The target was an ArnR1-like winged helix-turn-helix domain-containing protein, possibly a single domain of it, and the binder was a nanobody. None of these nanobodies was made or assayed, so every structure and every effect on binding is a computed prediction.

Target sequence: MRLTEEELKFLEILSDGKKKTYVHIVKGFGLPLTPMAPTLTNRIAKRLIKLGLVKKAGILRDGFVITKKGLQVLRDREF

Starting nanobody, numbered sequentially along its chain like the target: QVQLQESGGGLVQAGGSLRLSCAASGTTDRILLMGWYRQAPGKERELVASILSTGVTDYADSVKGRFTISRDNAKNTVYLQMNSLKPEDTAVYYCAVLVVRPGSIVELKRYWGQGTQVTVSS

Structure prediction before any mutation:
Amino acid sequence: MRLTEEELKFLEILSDGKKKTYVHIVKGFGLPLTPMAPTLTNRIAKRLIKLGLVKKAGILRDGFVITKKGLQVLRDREF
Amino acid sequence: QVQLQESGGGLVQAGGSLRLSCAASGTTDRILLMGWYRQAPGKERELVASILSTGVTDYADSVKGRFTISRDNAKNTVYLQMNSLKPEDTAVYYCAVLVVRPGSIVELKRYWGQGTQVTVSS
């Protein structure tokens, strides 16, 4: 499975398994919180969701959580 | 090319402690995962413990509560504190790292140490 730098970083921010909003995500990237933050985070997450590595979460669908498959990518259980 | 320098193995009596160290050099690329694997005679290599760059850890059930993994990101060094050692912990312990090769598509590359013997006598 091949990922971009942004996609890998997105997974790392979620690596503790907890739900996180776009606010937390942009902070993890070292980016300012602007009105564009939801658009930017959704853009990065798009392929991760399609690949089943991340799910949208929360009532407002403004959060993200890493899946078991996403954790396996970070931990390379096949070594 | 990444080089892994392992140290800290040896012979110890049951109930004793050892601290393994592994320093990674030869790259400026980010190290995503550092960890320890072991292989006992007649058995397959198994994960002992791993730690992500974020500090998130993973442990084999057989070592939980007895072993503690940590890393120093500034030194690219991973440590394994092994307490309450048992004869069943006897194995060759291998350091491993997962390095992020930069680019528009990242490549994750794994490197292995040469291994260090840990022997726990009864």

The site combined the target's N-terminal residues R2 to T4, the helical residues E5, L8 and E12, and the nearby S15 and D16 with its C-terminal stretch, V73 to F79. The starting design served as the first baseline, and each variant was compared with the baseline of the time.

L33N changed a CDR1 leucine that had rested against the target's R75. The variant was expected to be a stronger binder and became the baseline. The asparagine only grazed the target's L74 and R75, and the binder's R110 lost its packing with the target's F79. These contacts did not explain the gain.

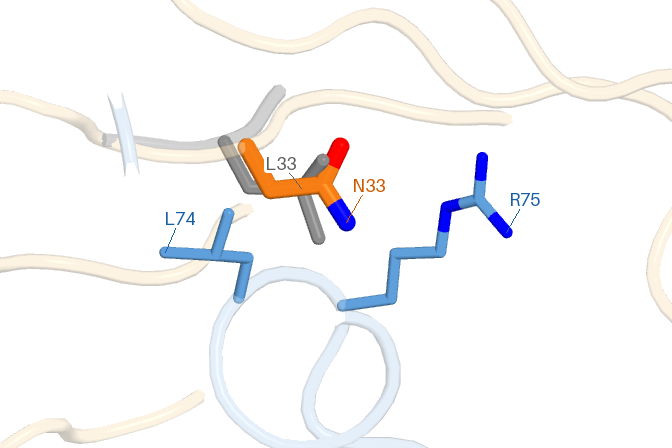
L33N beside the target's L74 and R75, with the old side chain in gray, the new one in orange and target residues in blue. These views use one predicted model apiece and draw its polar contacts as dashes; the text counts only contacts that most of the models share.

G103L added a side chain to a CDR3 glycine that had just brushed the target's E5. A much weaker binder was expected, and the glycine stayed. The leucine found no lasting contact, while the binder's R110 no longer lay against the target's D76. The loop may have needed a backbone shape that glycine adopts more easily.

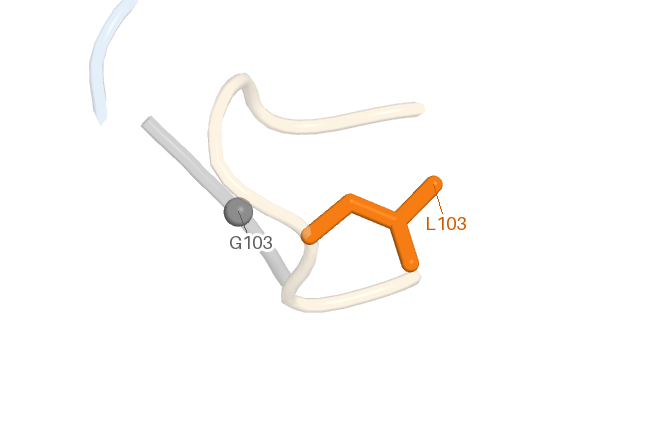
G103L, with no target residue close enough to be drawn.

L108F enlarged a CDR3 leucine in slight contact with the target's L8 and V73. The variant was expected to bind about as well as the baseline and was set aside. Both the new ring and the binder's V106 packed against the target's L8. The binder's R110 regained the target's F79 and moved a hydrogen bond from the backbone of D76 to that of E78, while the binder's D58 lost a salt bridge to the target's R75. Gains and losses may have cancelled.

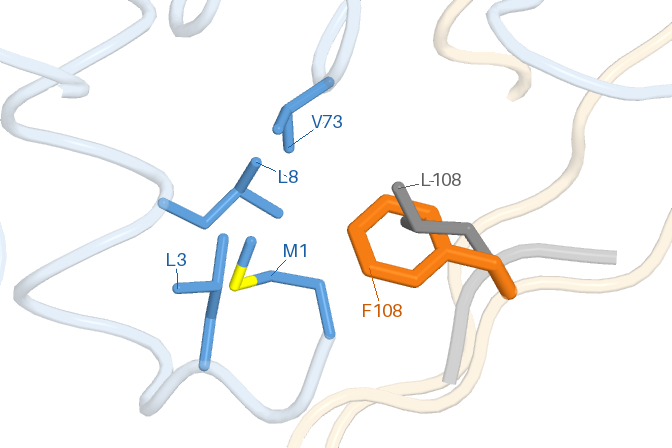
L108F with the target's M1, L3, L8 and V73.

V106K replaced a CDR3 valine that had lain against the target's L3 and E5 and shared a backbone hydrogen bond with L3. This was expected to be a far weaker binder and was dropped. No reliable bound arrangement emerged. Although the acidic E5 was close, a long, charged side chain probably suited this spot less than a compact valine, whose branching favors an extended backbone.

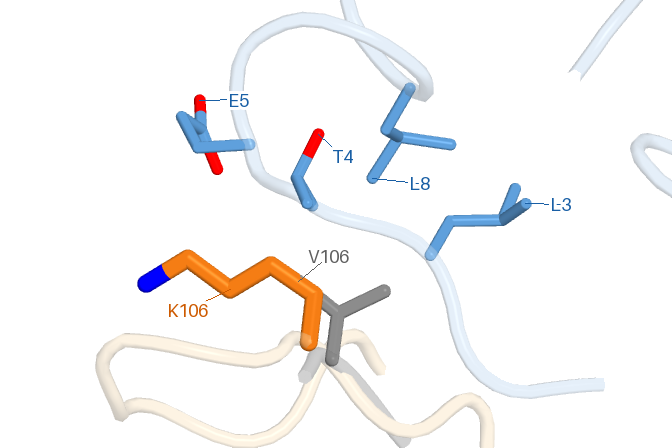
V106K with the target's L3, T4, E5 and L8.

T57R altered a CDR2 threonine at the fringe of the target's R75. Expected binding was essentially unchanged, so the threonine remained. The arginine stayed just as peripheral, suggesting that this side chain contributed little.

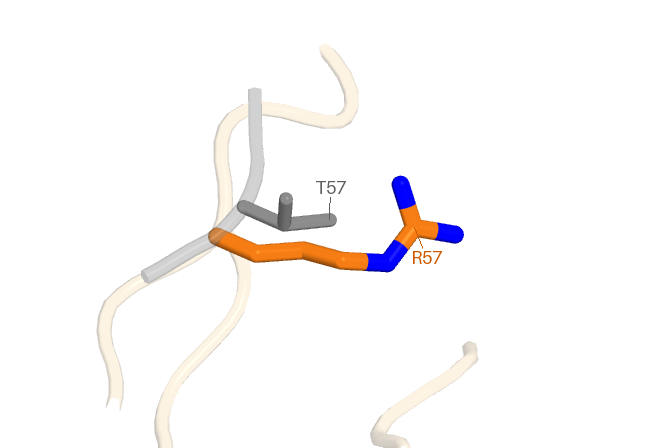
T57R, with no target residue near enough to show.

I105L moved the branch point of a CDR3 side chain that had sat against the target's R2 and L3. A stronger binder was expected, and the edit joined L33N in the baseline. The leucine extended its packing to the target's T4, and the binder's L105 and V106 both gained backbone hydrogen bonds to the target's R2. Branching farther from the backbone may have let the loop settle closer to the N-terminal segment.

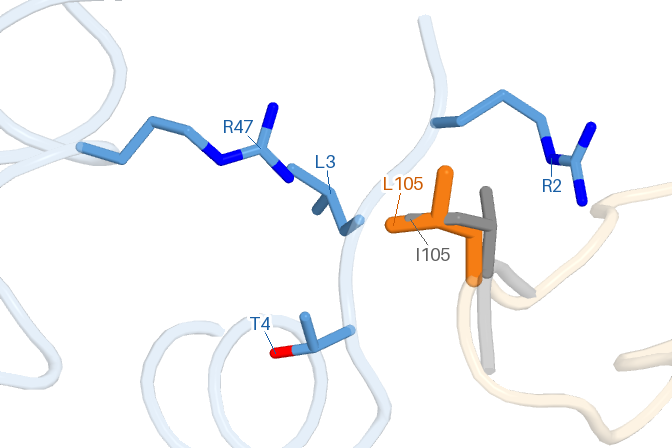
I105L with the target's R2, L3, T4 and R47.

L98R put a positive charge in place of a CDR3 leucine that had leaned on the target's D76. The variant was expected to be a stronger binder and was carried forward. The arginine kept that packing, added a salt bridge to D76 and hydrogen-bonded to the target's backbone at V73, L74 and R75. The binder's N33 gained a hydrogen bond to the backbone of the target's L74, and the binder's Y37 bonded to the side chain and backbone of D76, although the binder's R110 stopped packing there. Carbonyl groups exposed at a helix end, next to an aspartate, probably suited arginine's hydrogen-bond donors better than a hydrocarbon.

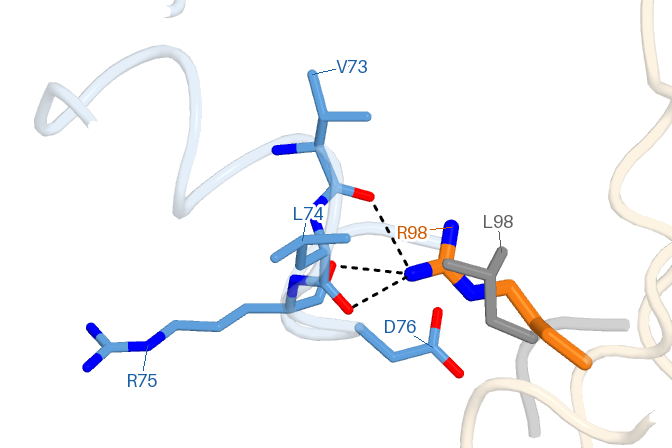
L98R with the target's V73, L74, R75 and D76.

R30N shortened and neutralized a CDR1 arginine that had formed a salt bridge with the target's E12. The result was expected to be a much weaker binder and was discarded. The nanobody could no longer be placed on the target with confidence, plausibly because asparagine lacked the charge and reach to pair with E12.

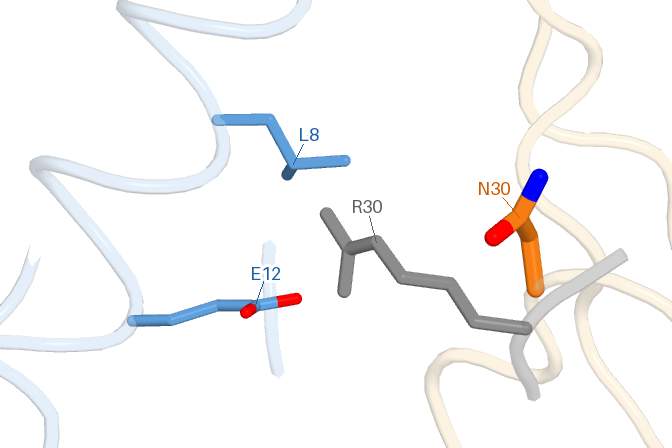
R30N with the target's L8 and E12.

R30K exchanged the same partner of the target's E12 for lysine. It was expected to be a comparable binder, and arginine was retained. Lysine preserved the salt bridge. Together with R30N, this suggested that a long, positive side chain mattered more than arginine's particular shape.

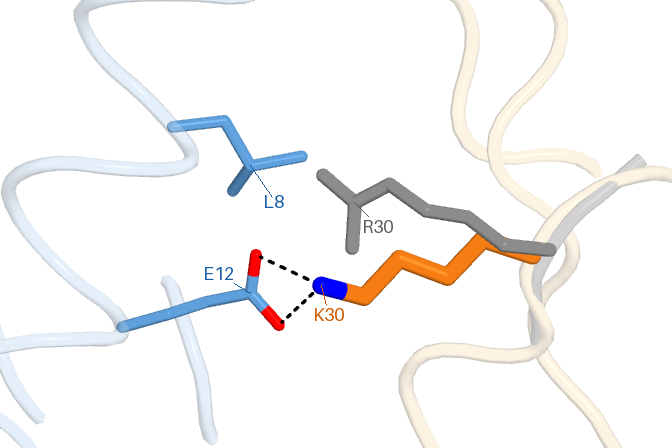
R30K with the target's L8 and E12.

Y59I replaced a CDR2 tyrosine whose backbone had hydrogen-bonded to the target's R77. Little change in binding was expected, and the baseline stood. The isoleucine only skimmed R77, so neither that bond nor the aromatic ring appeared essential.

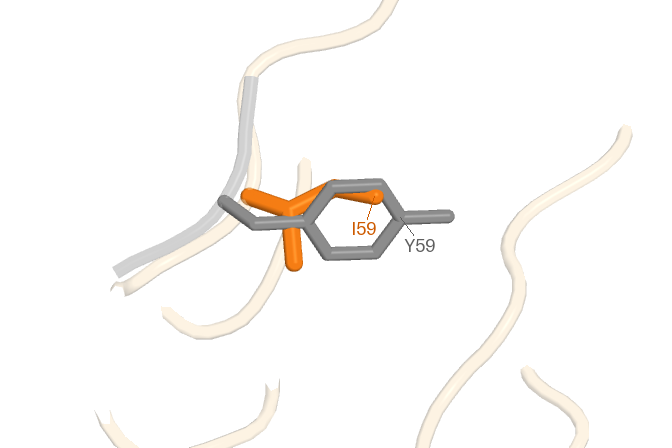
Y59I, with no target residue within drawing range.

L32F enlarged a CDR1 leucine that had nestled against the target's E12. This variant was expected to be a weaker binder and was not kept. The ring contacted the target's L8, E12 and L74, but the binder lost hydrogen bonds from N33 to the backbone of L74 and from S53 to E12, along with its V100 packing against L8. The extra bulk seemed to win contacts by displacing its neighbors.

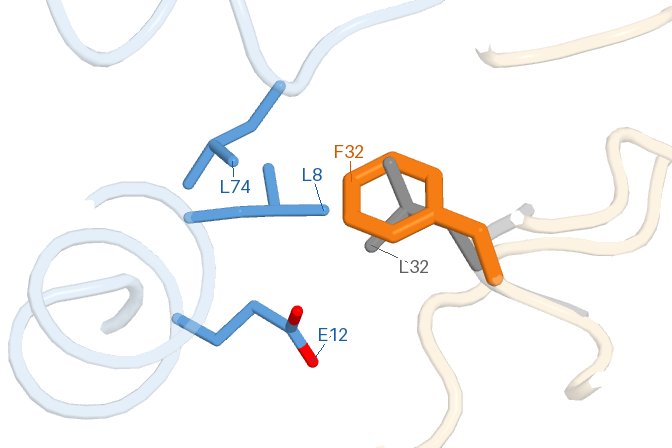
L32F with the target's L8, E12 and L74.

L105I restored isoleucine where the binder's leucine had covered the target's R2, L3 and T4 and made a backbone hydrogen bond to R2. A weaker binder was expected, so leucine stayed. Isoleucine packed only against R2, and the bonds to it from the backbone of binder positions 105 and 106 disappeared. The preference for leucine thus held with the binder's R98 present.

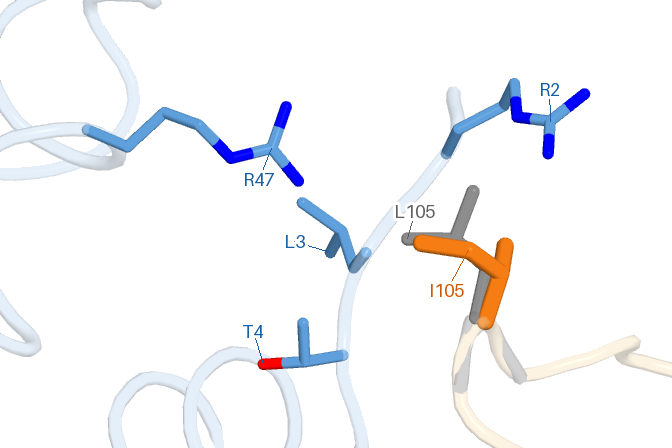
L105I with the target's R2, L3, T4 and R47.

L32N put a polar amide in place of the CDR1 leucine resting on the target's E12. It was expected to be a far weaker binder and was left behind. Asparagine hardly reached the target's L8, E12 and L74. Hydrogen bonds were lost from the binder's Y37, S53 and R98 to the target's D76, E12 and R75 backbone, respectively. Taken with L32F, this pointed to a space best filled by a medium-sized hydrophobic side chain.

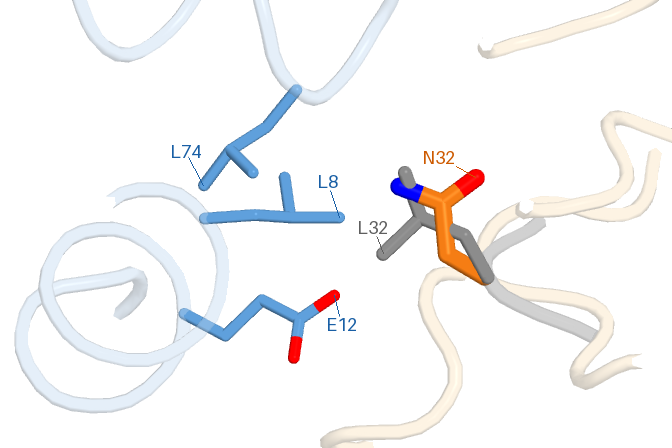
L32N with the target's L8, E12 and L74.

E107P changed a CDR3 glutamate that had made only glancing contact with the target's R2. The variant was expected to be a much weaker binder, and the glutamate was kept. No dependable binding position was found. Proline restricts the backbone and has no amide hydrogen, so it may have distorted the adjacent stretch that paired with the target's N-terminus.

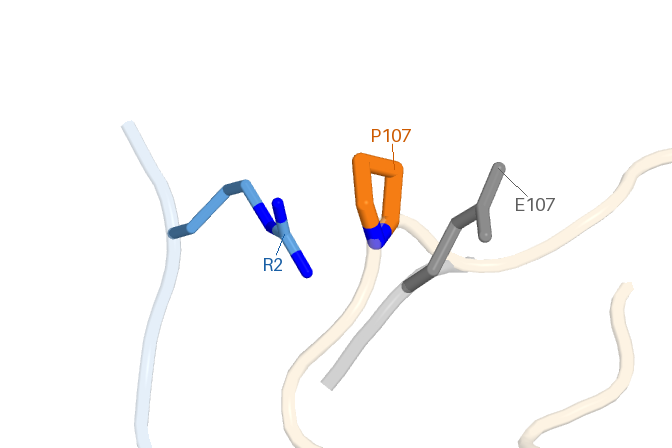
E107P laid onto the earlier design's pose, with the target's R2.

S104R lengthened a CDR3 serine that had scarcely touched the target's T4. Expected binding stayed about level, and the edit was not adopted. Arginine had the same faint contact, probably leaving its charge in solvent.

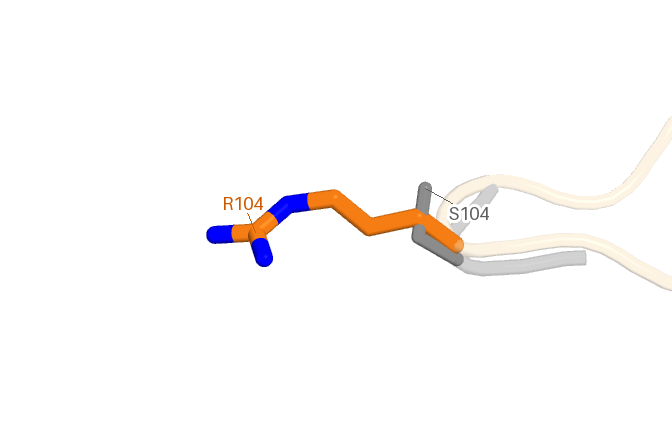
S104R, with no target residue close enough to appear.

S104T added a methyl group to that serine beside the target's T4. This was expected to be a similar binder, and the baseline was unchanged. Threonine likewise only brushed T4, consistent with a tolerant position at the edge of the interface.

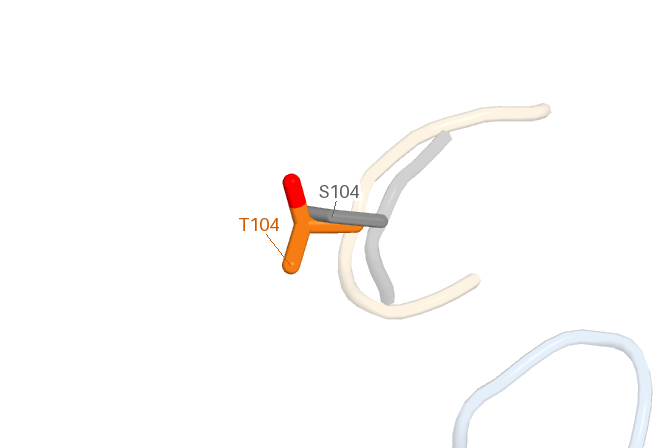
S104T, with no target residue near enough to be drawn.

L105E introduced an acid at the CDR3 leucine that had packed along the target's R2 to T4 and bonded to R2 through its backbone. The variant was expected to be a weaker binder and was not taken up. Glutamate still lay against R2 and L3 and formed a salt bridge with the target's R47. However, the T4 packing and the backbone bonds from binder positions 105 and 106 to R2 were lost, as was the binder's R110 packing with the target's F79. The new charge pair apparently could not make up for leucine's fit.

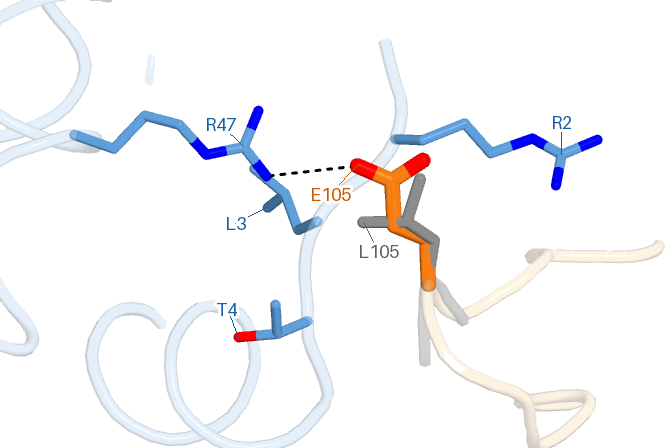
L105E with the target's R2, L3, T4 and R47.

The best design overall carried L33N, I105L and L98R. It was expected to be a much stronger binder than the starting nanobody, though its modelled interface was only moderately confident.

Final sequence: QVQLQESGGGLVQAGGSLRLSCAASGTTDRILNMGWYRQAPGKERELVASILSTGVTDYADSVKGRFTISRDNAKNTVYLQMNSLKPEDTAVYYCAVRVVRPGSLVELKRYWGQGTQVTVSS

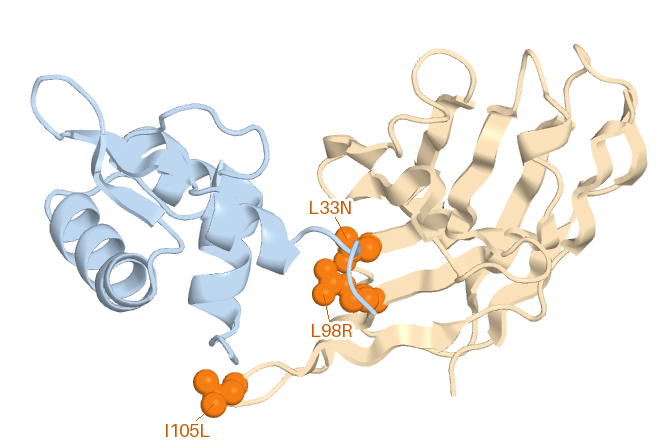
The whole final complex, with the target in pale blue, the binder in pale orange and the side chains that differ from the start as orange spheres.

The predictions favored a binder that held three parts of this target. At the helix bearing the target's E12, they favored a long positive side chain at binder position 30, either arginine or lysine, and leucine at 32. At the target's V73 to D76, they favored arginine at binder position 98 to meet both the backbone and the acid, with asparagine at 33 alongside. At the target's N-terminus, they favored leucine at binder position 105 and valine at 106, with their backbone free to hydrogen-bond to R2 and L3. The binder's Y37, R45, R110 and W112 also lay against the target's F79, but were never edited.

Binder positions 57, 59, 104 and 108 tolerated the edits tried without a predicted gain. The predictions disfavored a short neutral residue at binder position 30, a bulkier or polar one at 32, isoleucine or glutamate at 105, and lysine at 106, as well as leucine at 103 and proline at 107, which probably disturbed the shape of CDR3. An added contact or salt bridge was not favored when it cost the surrounding hydrogen bonds and packing.